Q: What can a binder grip on a site made mostly of proline-rich loops?

A: Prolines offer nonpolar rings to pack against, but no backbone NH to donate a hydrogen bond. A binder must cover those rings while finding partners for the exposed backbone oxygens nearby. Here the target is a DUF3291 domain-containing protein from Streptomyces, and the binder is a nanobody. Every structure and outcome we discuss is a computed prediction, untested by experiment.

Q: These are the sequences, numbered straight along each chain rather than by an antibody scheme.

Target: MPTLGWITPNPAPPHQQVFVMASRFELKSLSDVPKFLIKSLSSWSQVKKARGAYGASLIAQPFKRVFYTLSAWEDRSTLYAYAKADPHGEAMRAMRPACRRSTFVYWEADSAQLPISWDEAKRRLDAKAREDAAPGDRAA

Starting nanobody: EVQLVESGGGLVQAGESLRLSCAASGSVSSINQYGWYRQPPGKQREGVAAINDDDLTAYAESVKGRFAISKANAKNTVYLQMNSLRPEDTAVYYCKVLFGNKAYWGQGTQVTVSS

A model of the two together, with the target as the first chain:
Amino acid sequence: MPTLGWITPNPAPPHQQVFVMASRFELKSLSDVPKFLIKSLSSWSQVKKARGAYGASLIAQPFKRVFYTLSAWEDRSTLYAYAKADPHGEAMRAMRPACRRSTFVYWEADSAQLPISWDEAKRRLDAKAREDAAPGDRAA
Amino acid sequence: EVQLVESGGGLVQAGESLRLSCAASGSVSSINQYGWYRQPPGKQREGVAAINDDDLTAYAESVKGRFAISKANAKNTVYLQMNSLRPEDTAVYYCKVLFGNKAYWGQGTQVTVSS
């Protein structure tokens, strides 16, 4: 179950391709968790009002120092505009030194497939993490 | 658990109007979005209209200006006012509700528009 359930800041038009992003952050220390949580709430308030945001959800596992995000957007440029704007932009800069590992995946989906399931998002994140961790497979 | 009951479908002549309703029952207190989809004969299901909890709406181009989506939060009910109906609007109409992290679908109601 997600910690913050799926919201729809804007309804996606029918038959539209939407740009989906999922992420997983692993923090170095439990002492970083309270600050990450506070920054996550600020970013959550920001996404509720974000132009071109079609959906968002968040999983927080504070005792494991792991956080997941999931969001759907009109296109790549609307996601990047959100990500660069404060408070999210400041939060990412502040929390980067606290992260042991960060995994990001992106894909397209039809608007009829919203909400994006956490099972699908986690499968894609797990596959990306394995790809990033596989030595020798990067010879090409 | 959430259950959806659609009503208001039927047989009408081109140019007439119909109003569809879909009531959500069960433990529902904050529905994220309502939507209407339709499946024309022999075709894939397609989106028609959507409305979120802030009353922002989206419509398919083929229905803009003719169809209007609305909701009554106290009744957990979504409506689709369909004006100036055309034979190509003939389809089974389904409501969709986003609640929690799931989409719930109605069983559908038939709308048939004769020329």
């Amino acid at each position: 179950m997600p910690t913050l359930g799926w919201i729809t800041p804007n309804p996606a038009p029918p038959h539209q391709q939407v740009f989906v992003m999922a992420s997983r952050f692993e923090l170095k220390s439990l002492s970083d968790v309270p600050k990450f949580l506070i920054k996550s709430l600020s970013s959550w308030s920001q996404v509720k009002k974000a132009r071109g945001a079609y959906g968002a959800s968040l999983i927080a596992q504070p005792f494991k120092r792991v956080f997941y995000t999931l969001s759907a957007w009109e296109d790549r440029s609307t996601l990047y505009a959100y990500a660069k704007a404060d408070p999210h932009g400041e939060a990412m800069r502040a929390m980067r030194p606290a992260c042991r590992r960060s995994t990001f995946v992106y894909w397209e989906a039809d608007s009829a497939q919203l909400p994006i399931s956490w099972d699908e998002a986690k499968r894609r994140l797990d596959a990306k993490a394995r790809e990033d961790a596989a030595p020798g497979d990067r010879a090409a | 658990e959430v259950q959806l009951v659609e009503s208001g479908g039927g047989l009408v002549q081109a140019g007439e109007s119909l109003r569809l309703s879909c009531a959500a029952s069960g433990s529902v207190s904050s529905i994220n979005q309502y939507g209407w989809y339709r499946q024309p004969p022999g075709k894939q299901r397609e989106g028609v209209a959507a409305i979120n909890d802030d009353d922002l709406t989206a419509y398919a181009e083929s229905v803009k200006g003719r169809f209007a989506i609305s909701k009554a939060n106290a009744k957990n009910t979504v409506y689709l006012q369909m004006n100036s109906l055309r034979p190509e609007d003939t389809a089974v109409y389904y409501c969709k509700v986003l609640f929690g992290n799931k989409a719930y679908w109605g069983q559908g109601t038939q709308v048939t528009v004769s020329s």

Each variant alters the nanobody and is compared with the parent, the best design so far. What happens with Asn52→Trp + Ala58→Gln in CDR2?

A: Asn52 hydrogen-bonds to the backbone of target Thr8 and Pro9, and both binder residues rest against target Pro11. The variant scores far below the parent, with no reliable placement on the target. The larger side chains probably crowd this close fit, though neither can be blamed alone.

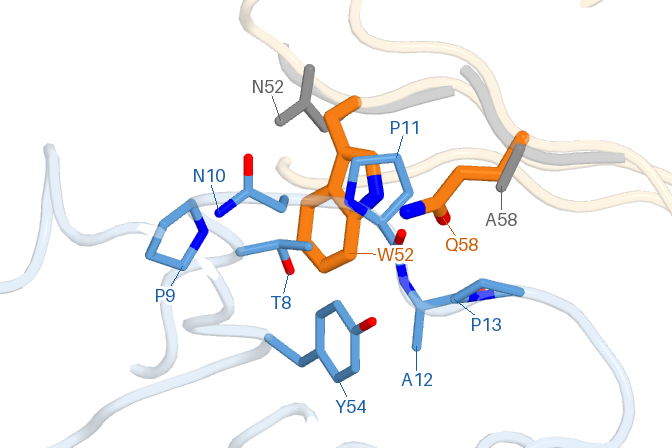
Asn52→Trp + Ala58→Gln overlaid on the parent's pose near target Thr8 to Pro13, with old side chains gray, new ones orange and target residues blue. These views use one predicted model apiece and draw its polar contacts as dashes; only those that persist from model to model count as bonds in the text.

Q: And Lys96→Tyr in CDR3?

A: Lys96 donates hydrogen bonds to the backbone of target Ala112 and Leu114. The predicted loss is large, and the complex becomes uncertain. A flexible lysine can reach several backbone oxygens with its charged tip, which a rigid tyrosine presumably cannot imitate.

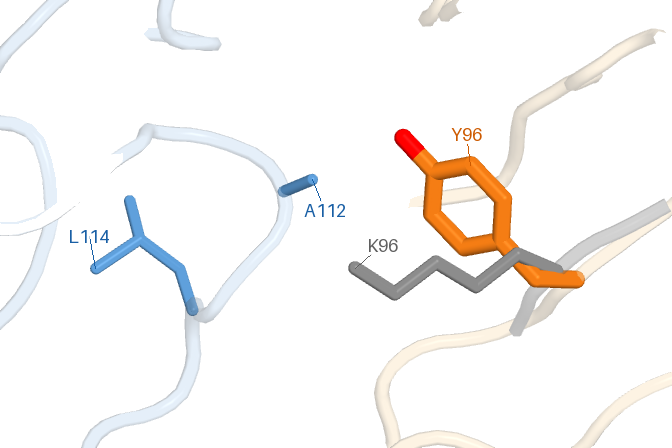
Lys96→Tyr overlaid on the parent's pose beside target Ala112 and Leu114.

Q: How does Asn32→Ala + Leu56→Lys fare?

A: Asn32, in CDR1, bonds to the backbone of target Trp6, while Leu56, in CDR2, lies against target Asn10 and Pro11. This variant scores far above the parent and takes its place. Ala32 packs against target Trp6 and Ile7. Lys56 still covers Pro11 and adds hydrogen bonds to Asn10 and the Pro9 backbone, although binder Gln33 leaves Pro11. Both replacements plausibly match their surroundings better, but their contributions cannot be separated.

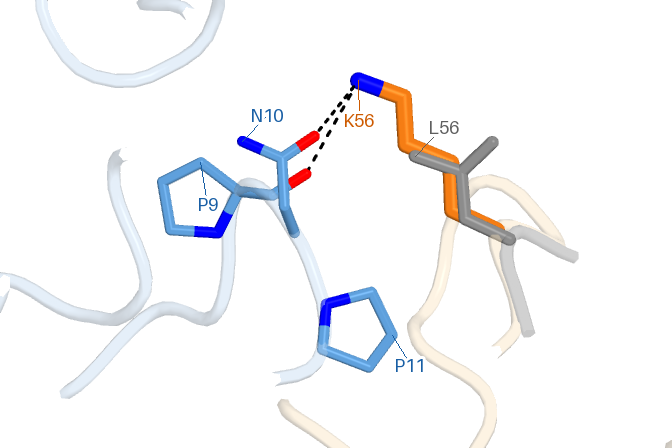
Leu56→Lys beside target Pro9, Asn10 and Pro11.

Q: What about Ala50→Thr + Asn101→Ser?

A: Ala50, in CDR2, only grazes target Pro11. Asn101, in CDR3, contacts target Pro2, Gly5 and Trp6, and hydrogen-bonds to Ser57 and the Trp6 backbone. A large predicted loss follows. Thr50 gains a bond to the backbone of target Ala12, but Ser101 keeps only the Trp6 bond, and binder Ala32 and Ala58 lose their packing. Serine may be too short, or threonine may displace the target loop.

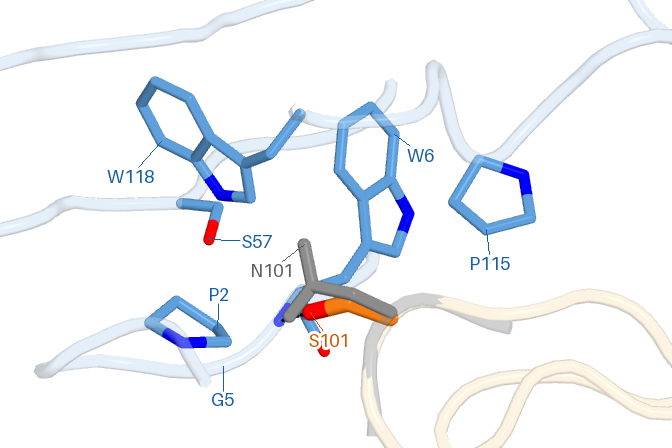
Asn101→Ser among target Pro2, Gly5, Trp6, Ser57, Pro115 and Trp118.

Q: What does Ala32→Arg do by itself?

A: Ala32 sits against target Trp6 and Ile7. With arginine, the design scores far below the parent. Arg32 touches Ile7 and bonds to the Trp6 backbone, but binder Asn101 loses its packing on Trp6 and its bond to target Ser57. Despite new contacts elsewhere, the long, charged side chain seems to disturb this corner.

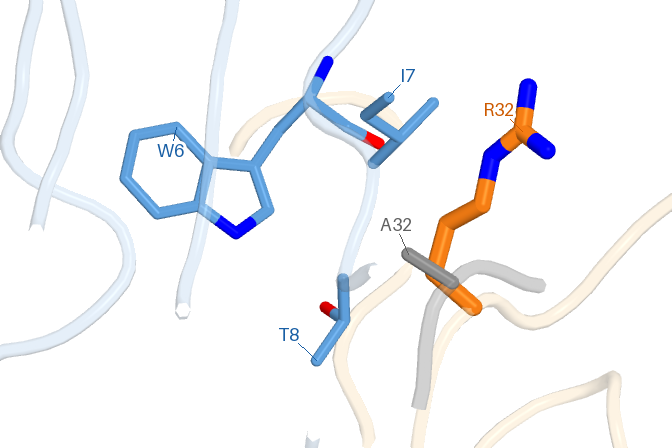
Ala32→Arg beside target Trp6, Ile7 and Thr8.

Q: Suppose we take Lys56→Trp + Leu98→Val.

A: Lys56 bonds to target Pro9 and Asn10, and Leu98, in CDR3, packs against target Leu114 and Pro115. The result is a predicted loss. Trp56 lies against target Asn10 and Pro11 without either hydrogen bond, and Val98 trades Leu114 for target Trp6. The missing bonds, the smaller side chain at 98, or both could be responsible.

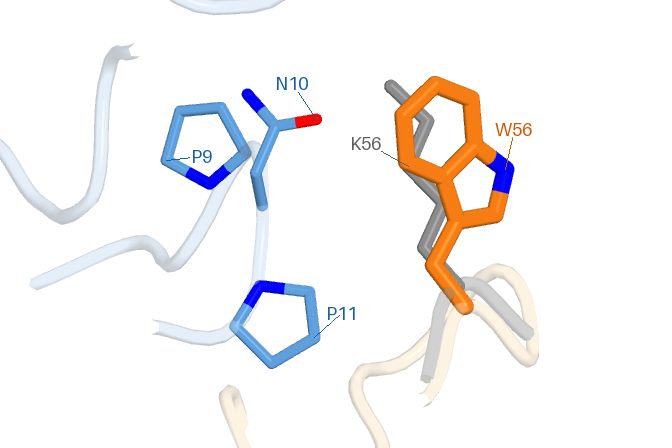
Lys56→Trp near target Pro9, Asn10 and Pro11.

Q: How about Asp53→Met + Lys56→Tyr?

A: Asp53, in CDR2, has no lasting contact with the target, whereas Lys56 engages target Pro9, Asn10 and Pro11. The pair scores far below the parent. Met53 finds no steady partner either, and Tyr56 retains only the Pro11 packing. Losing lysine's bonds is a likely cause, though an exposed methionine may add to the cost.

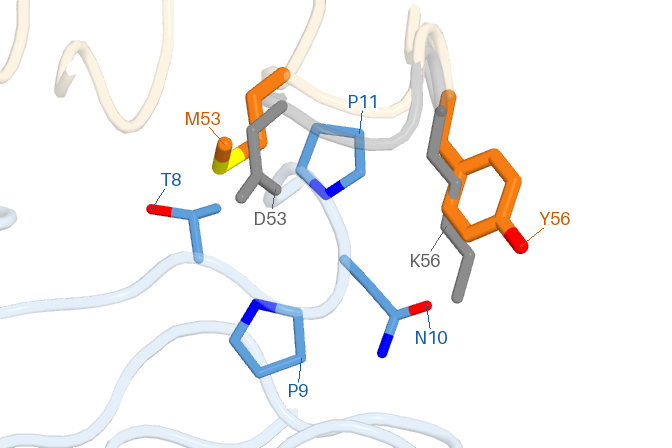
Asp53→Met + Lys56→Tyr beside target Thr8 to Pro11.

Q: And Ile51→Thr + Tyr59→Glu, also in CDR2?

A: These residues just brush target Pro11 and Pro14, respectively. The variant scores about level with the parent, which stays. Both new side chains remain peripheral, which may explain the tolerance. Binder Gln33 gains a bond to target Thr8 and Lys56 packs against target Asn10, without evident benefit.

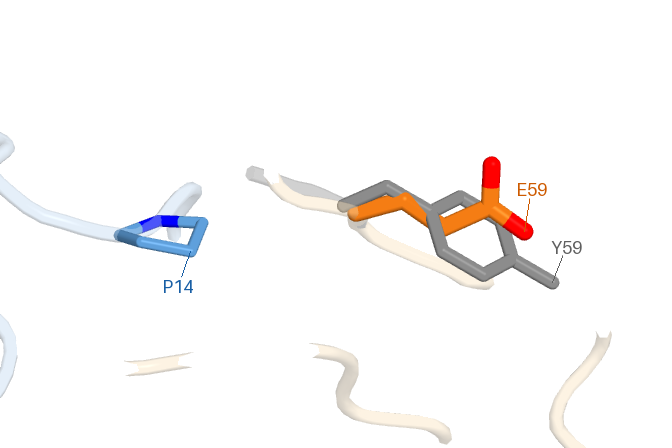
Tyr59→Glu near target Pro14.

Q: What comes of Phe99→Val + Lys102→Thr in CDR3?

A: Phe99 makes no steady target contact, and Lys102 hardly reaches target Pro115. There is a predicted gain, so both replacements are carried forward. Neither new residue touches the target more than before, but binder Asn101 adds a bond to the backbone of target Ile116. An indirect effect on the shape of CDR3 is possible, though the contacts leave the cause open.

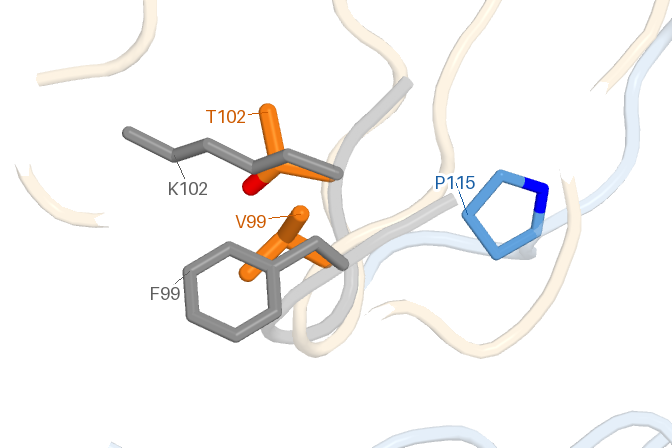
Phe99→Val + Lys102→Thr near target Pro115.

Q: What about Leu98→Phe?

A: In this parent, Leu98 packs only against target Pro115. Phenylalanine scores above it and joins the parent. Its ring reaches target Trp6, Leu114 and Pro115, and binder Gln33 gains a bond to target Thr8. The broader ring probably fills a nonpolar space between two target loops.

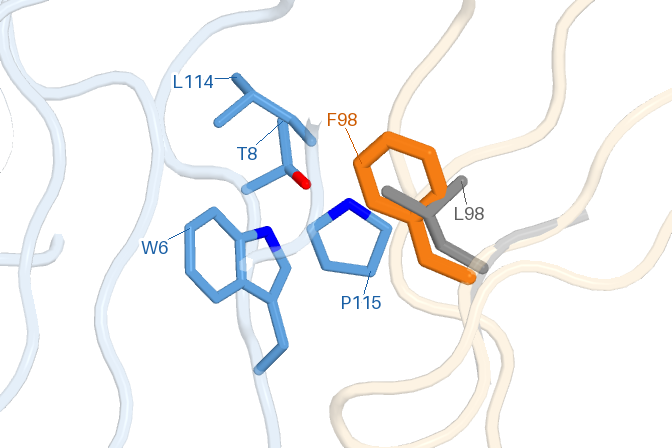
Leu98→Phe among target Trp6, Thr8, Leu114 and Pro115.

Q: Asn52→Gln keeps the amide and adds one carbon. How does it fare?

A: Asn52 both packs against target Thr8 and Pro11 and bonds to the Thr8 and Pro9 backbone. The replacement brings a large predicted loss, with no dependable binding pose. The amide apparently needs to sit at exactly asparagine's reach, which would also fit the earlier tryptophan variant.

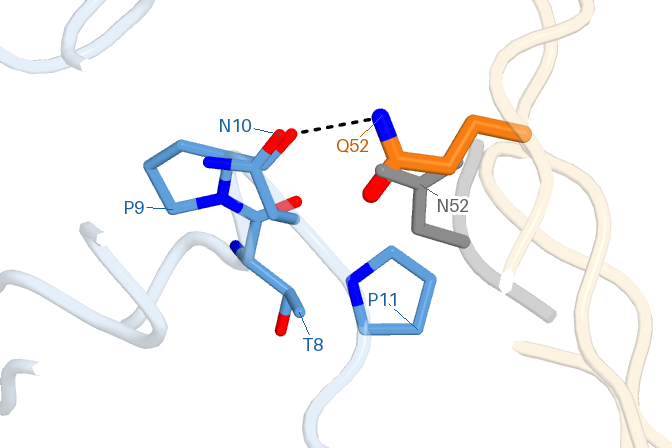
Asn52→Gln overlaid on the parent's pose beside target Thr8 to Pro11.

Q: And Thr102→Pro?

A: Thr102 lies at the fringe of target Pro115. This variant scores below the parent. Pro102 is equally marginal, and binder Ala103 now packs against Pro115, while Gln33 loses its bond to target Thr8. Proline's constrained backbone may shift CDR3 unfavorably.

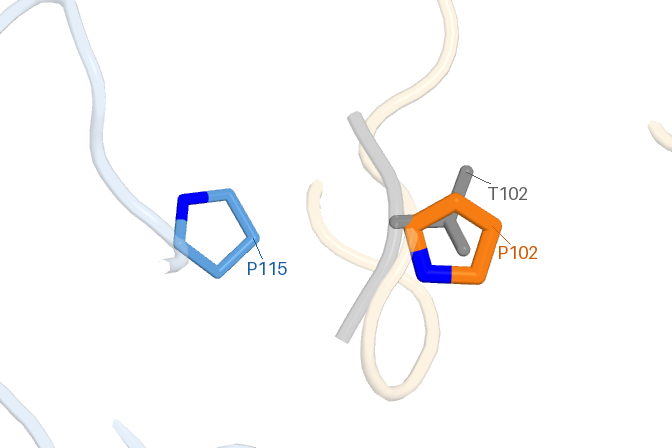
Thr102→Pro near target Pro115.

Q: What happens with Ile51→Val + Thr102→Gln?

A: Ile51 skims target Pro11, and Thr102 skims target Pro115. The prediction is essentially unchanged, and the parent is kept. Val51 and Gln102 stay just as peripheral, suggesting that these positions accept modest changes.

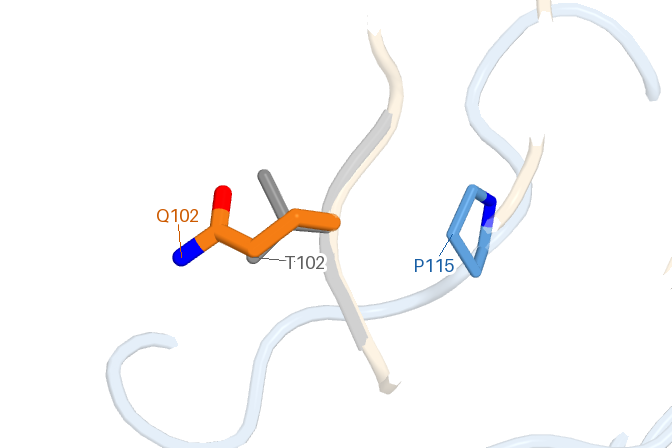
Thr102→Gln near target Pro115.

Q: How does Ile51→Met + Lys56→Trp compare?

A: Ile51 scarcely meets target Pro11, while Lys56 supplies its two bonds to target Pro9 and Asn10. The design falls far below the parent and has no credible pose. An earlier Trp56 variant kept its pose, so methionine may contribute, perhaps by unsettling CDR2, but the accompanying residues differ too.

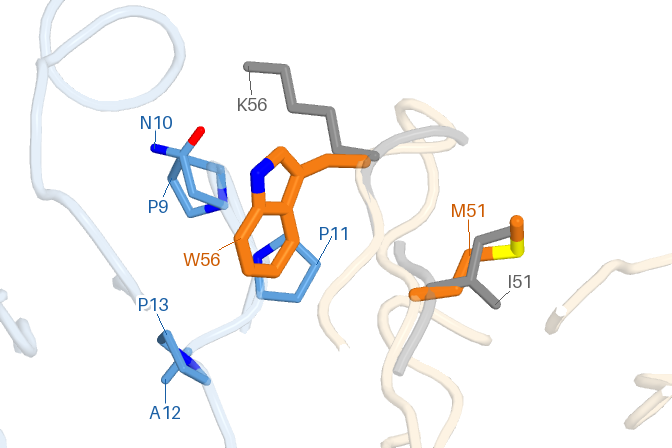
Ile51→Met + Lys56→Trp overlaid on the parent's pose near target Pro9 to Pro13.

Q: Ala32→Asn + Lys56→Leu restores two starting residues. What follows?

A: Ala32 packs against target Trp6 and Ile7, and Lys56 spans target Pro9 to Pro11. Reverting them gives a predicted loss. Asn32 touches Trp6 and bonds to its backbone and to target Thr8, but leaves Ile7. Leu56 keeps only Pro11, and binder Gln33 loses its Thr8 bond. This supports alanine and lysine as a pair, without showing which matters more.

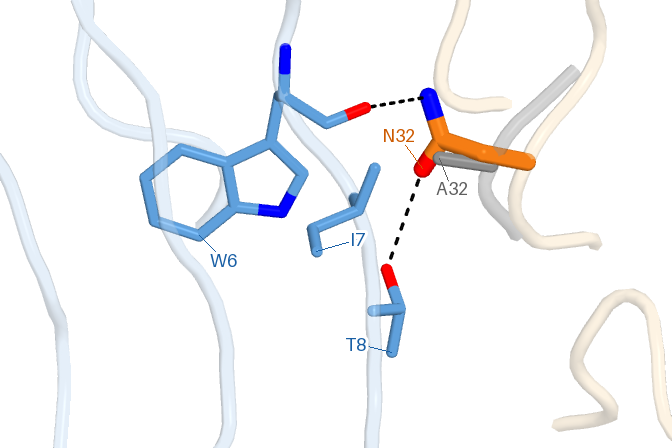
Ala32→Asn beside target Trp6, Ile7 and Thr8.

Q: What about Ile51→Arg + Lys56→Arg?

A: Ile51 is marginal to target Pro11, and Lys56 bonds to target Pro9 and Asn10. The predicted loss is large, leaving the binder's placement unresolved. Keeping a positive charge at 56 is not enough in this pair. Arginine's broad tip may fit poorly there, or Arg51 may disrupt the nanobody's own packing.

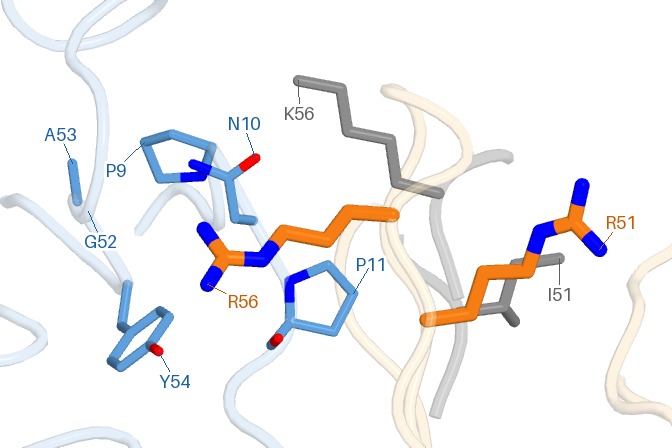
Ile51→Arg + Lys56→Arg overlaid on the parent's pose near target Pro9 to Pro11 and Gly52 to Tyr54.

Q: And Phe98→Trp?

A: Phe98 contacts target Trp6, Leu114 and Pro115. Tryptophan scores below the parent. It touches the same three residues, and the backbone of binder Ala32 gains a bond to target Thr8. However, binder Gln33 loses its own Thr8 bond, and framework Tyr37 comes away from target Ala112. The double ring probably overfills the space.

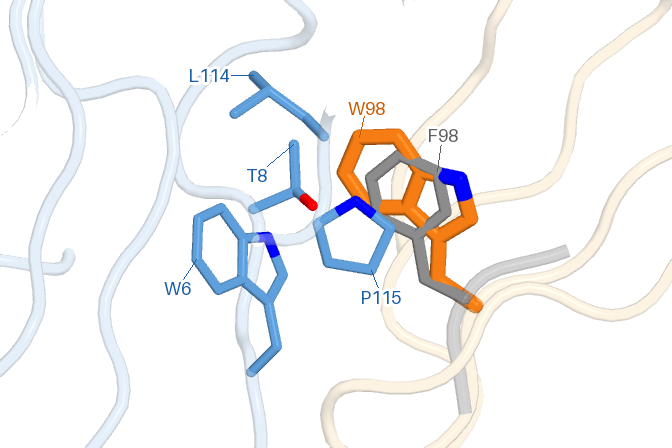
Phe98→Trp among target Trp6, Thr8, Leu114 and Pro115.

Q: Which design is best overall?

A: The one carrying Asn32→Ala + Leu56→Lys + Leu98→Phe + Phe99→Val + Lys102→Thr. It scores far above the start, and its interface is predicted with confidence.

Final nanobody: EVQLVESGGGLVQAGESLRLSCAASGSVSSIAQYGWYRQPPGKQREGVAAINDDDKTAYAESVKGRFAISKANAKNTVYLQMNSLRPEDTAVYYCKVFVGNTAYWGQGTQVTVSS

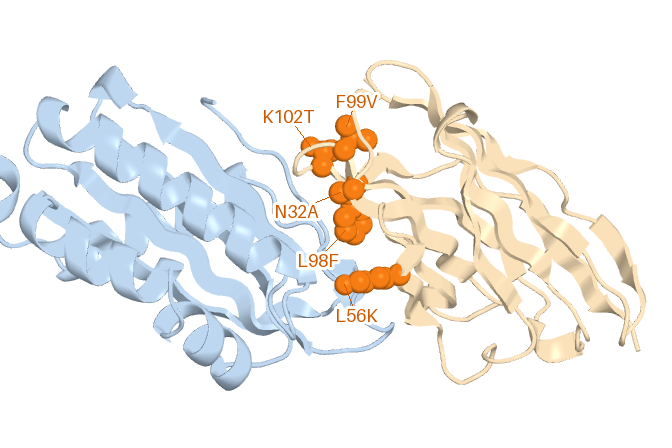
The final complex, with the target pale blue, the binder pale orange and side chains that differ from the start as orange spheres.

Q: So what does this target want from a binder?

A: The predictions favor precisely placed hydrogen-bond donors along its exposed backbone. Binder Asn52 serves target Thr8 and Pro9, Lys56 serves Pro9 and Asn10, and Lys96 serves Ala112 and Leu114. Binder Asn101 links the backbones of target Trp6 and Ile116 with Ser57, and rests against Trp118. The evidence is most direct for binder positions 52 and 96, which were each replaced alone.

They also favor nonpolar side chains of the right size: a small alanine at binder position 32 against target Trp6 and Ile7, and phenylalanine at 98 between target Trp6, Leu114 and Pro115. Binder Gln33, Tyr37, Ala58 and Ala60 complete the interface at target Thr8, Ala112, Pro11 and Pro14, respectively.

On the binder, the predictions argue against lengthening Asn52, putting aromatic rings in place of either interface lysine, and using arginine at 32, tryptophan at 98 or proline at 102. Positions 51, 59 and 102 tolerate some change, though both variants with a long side chain at 51 lose their pose. Here, fit appears to matter more than added bulk.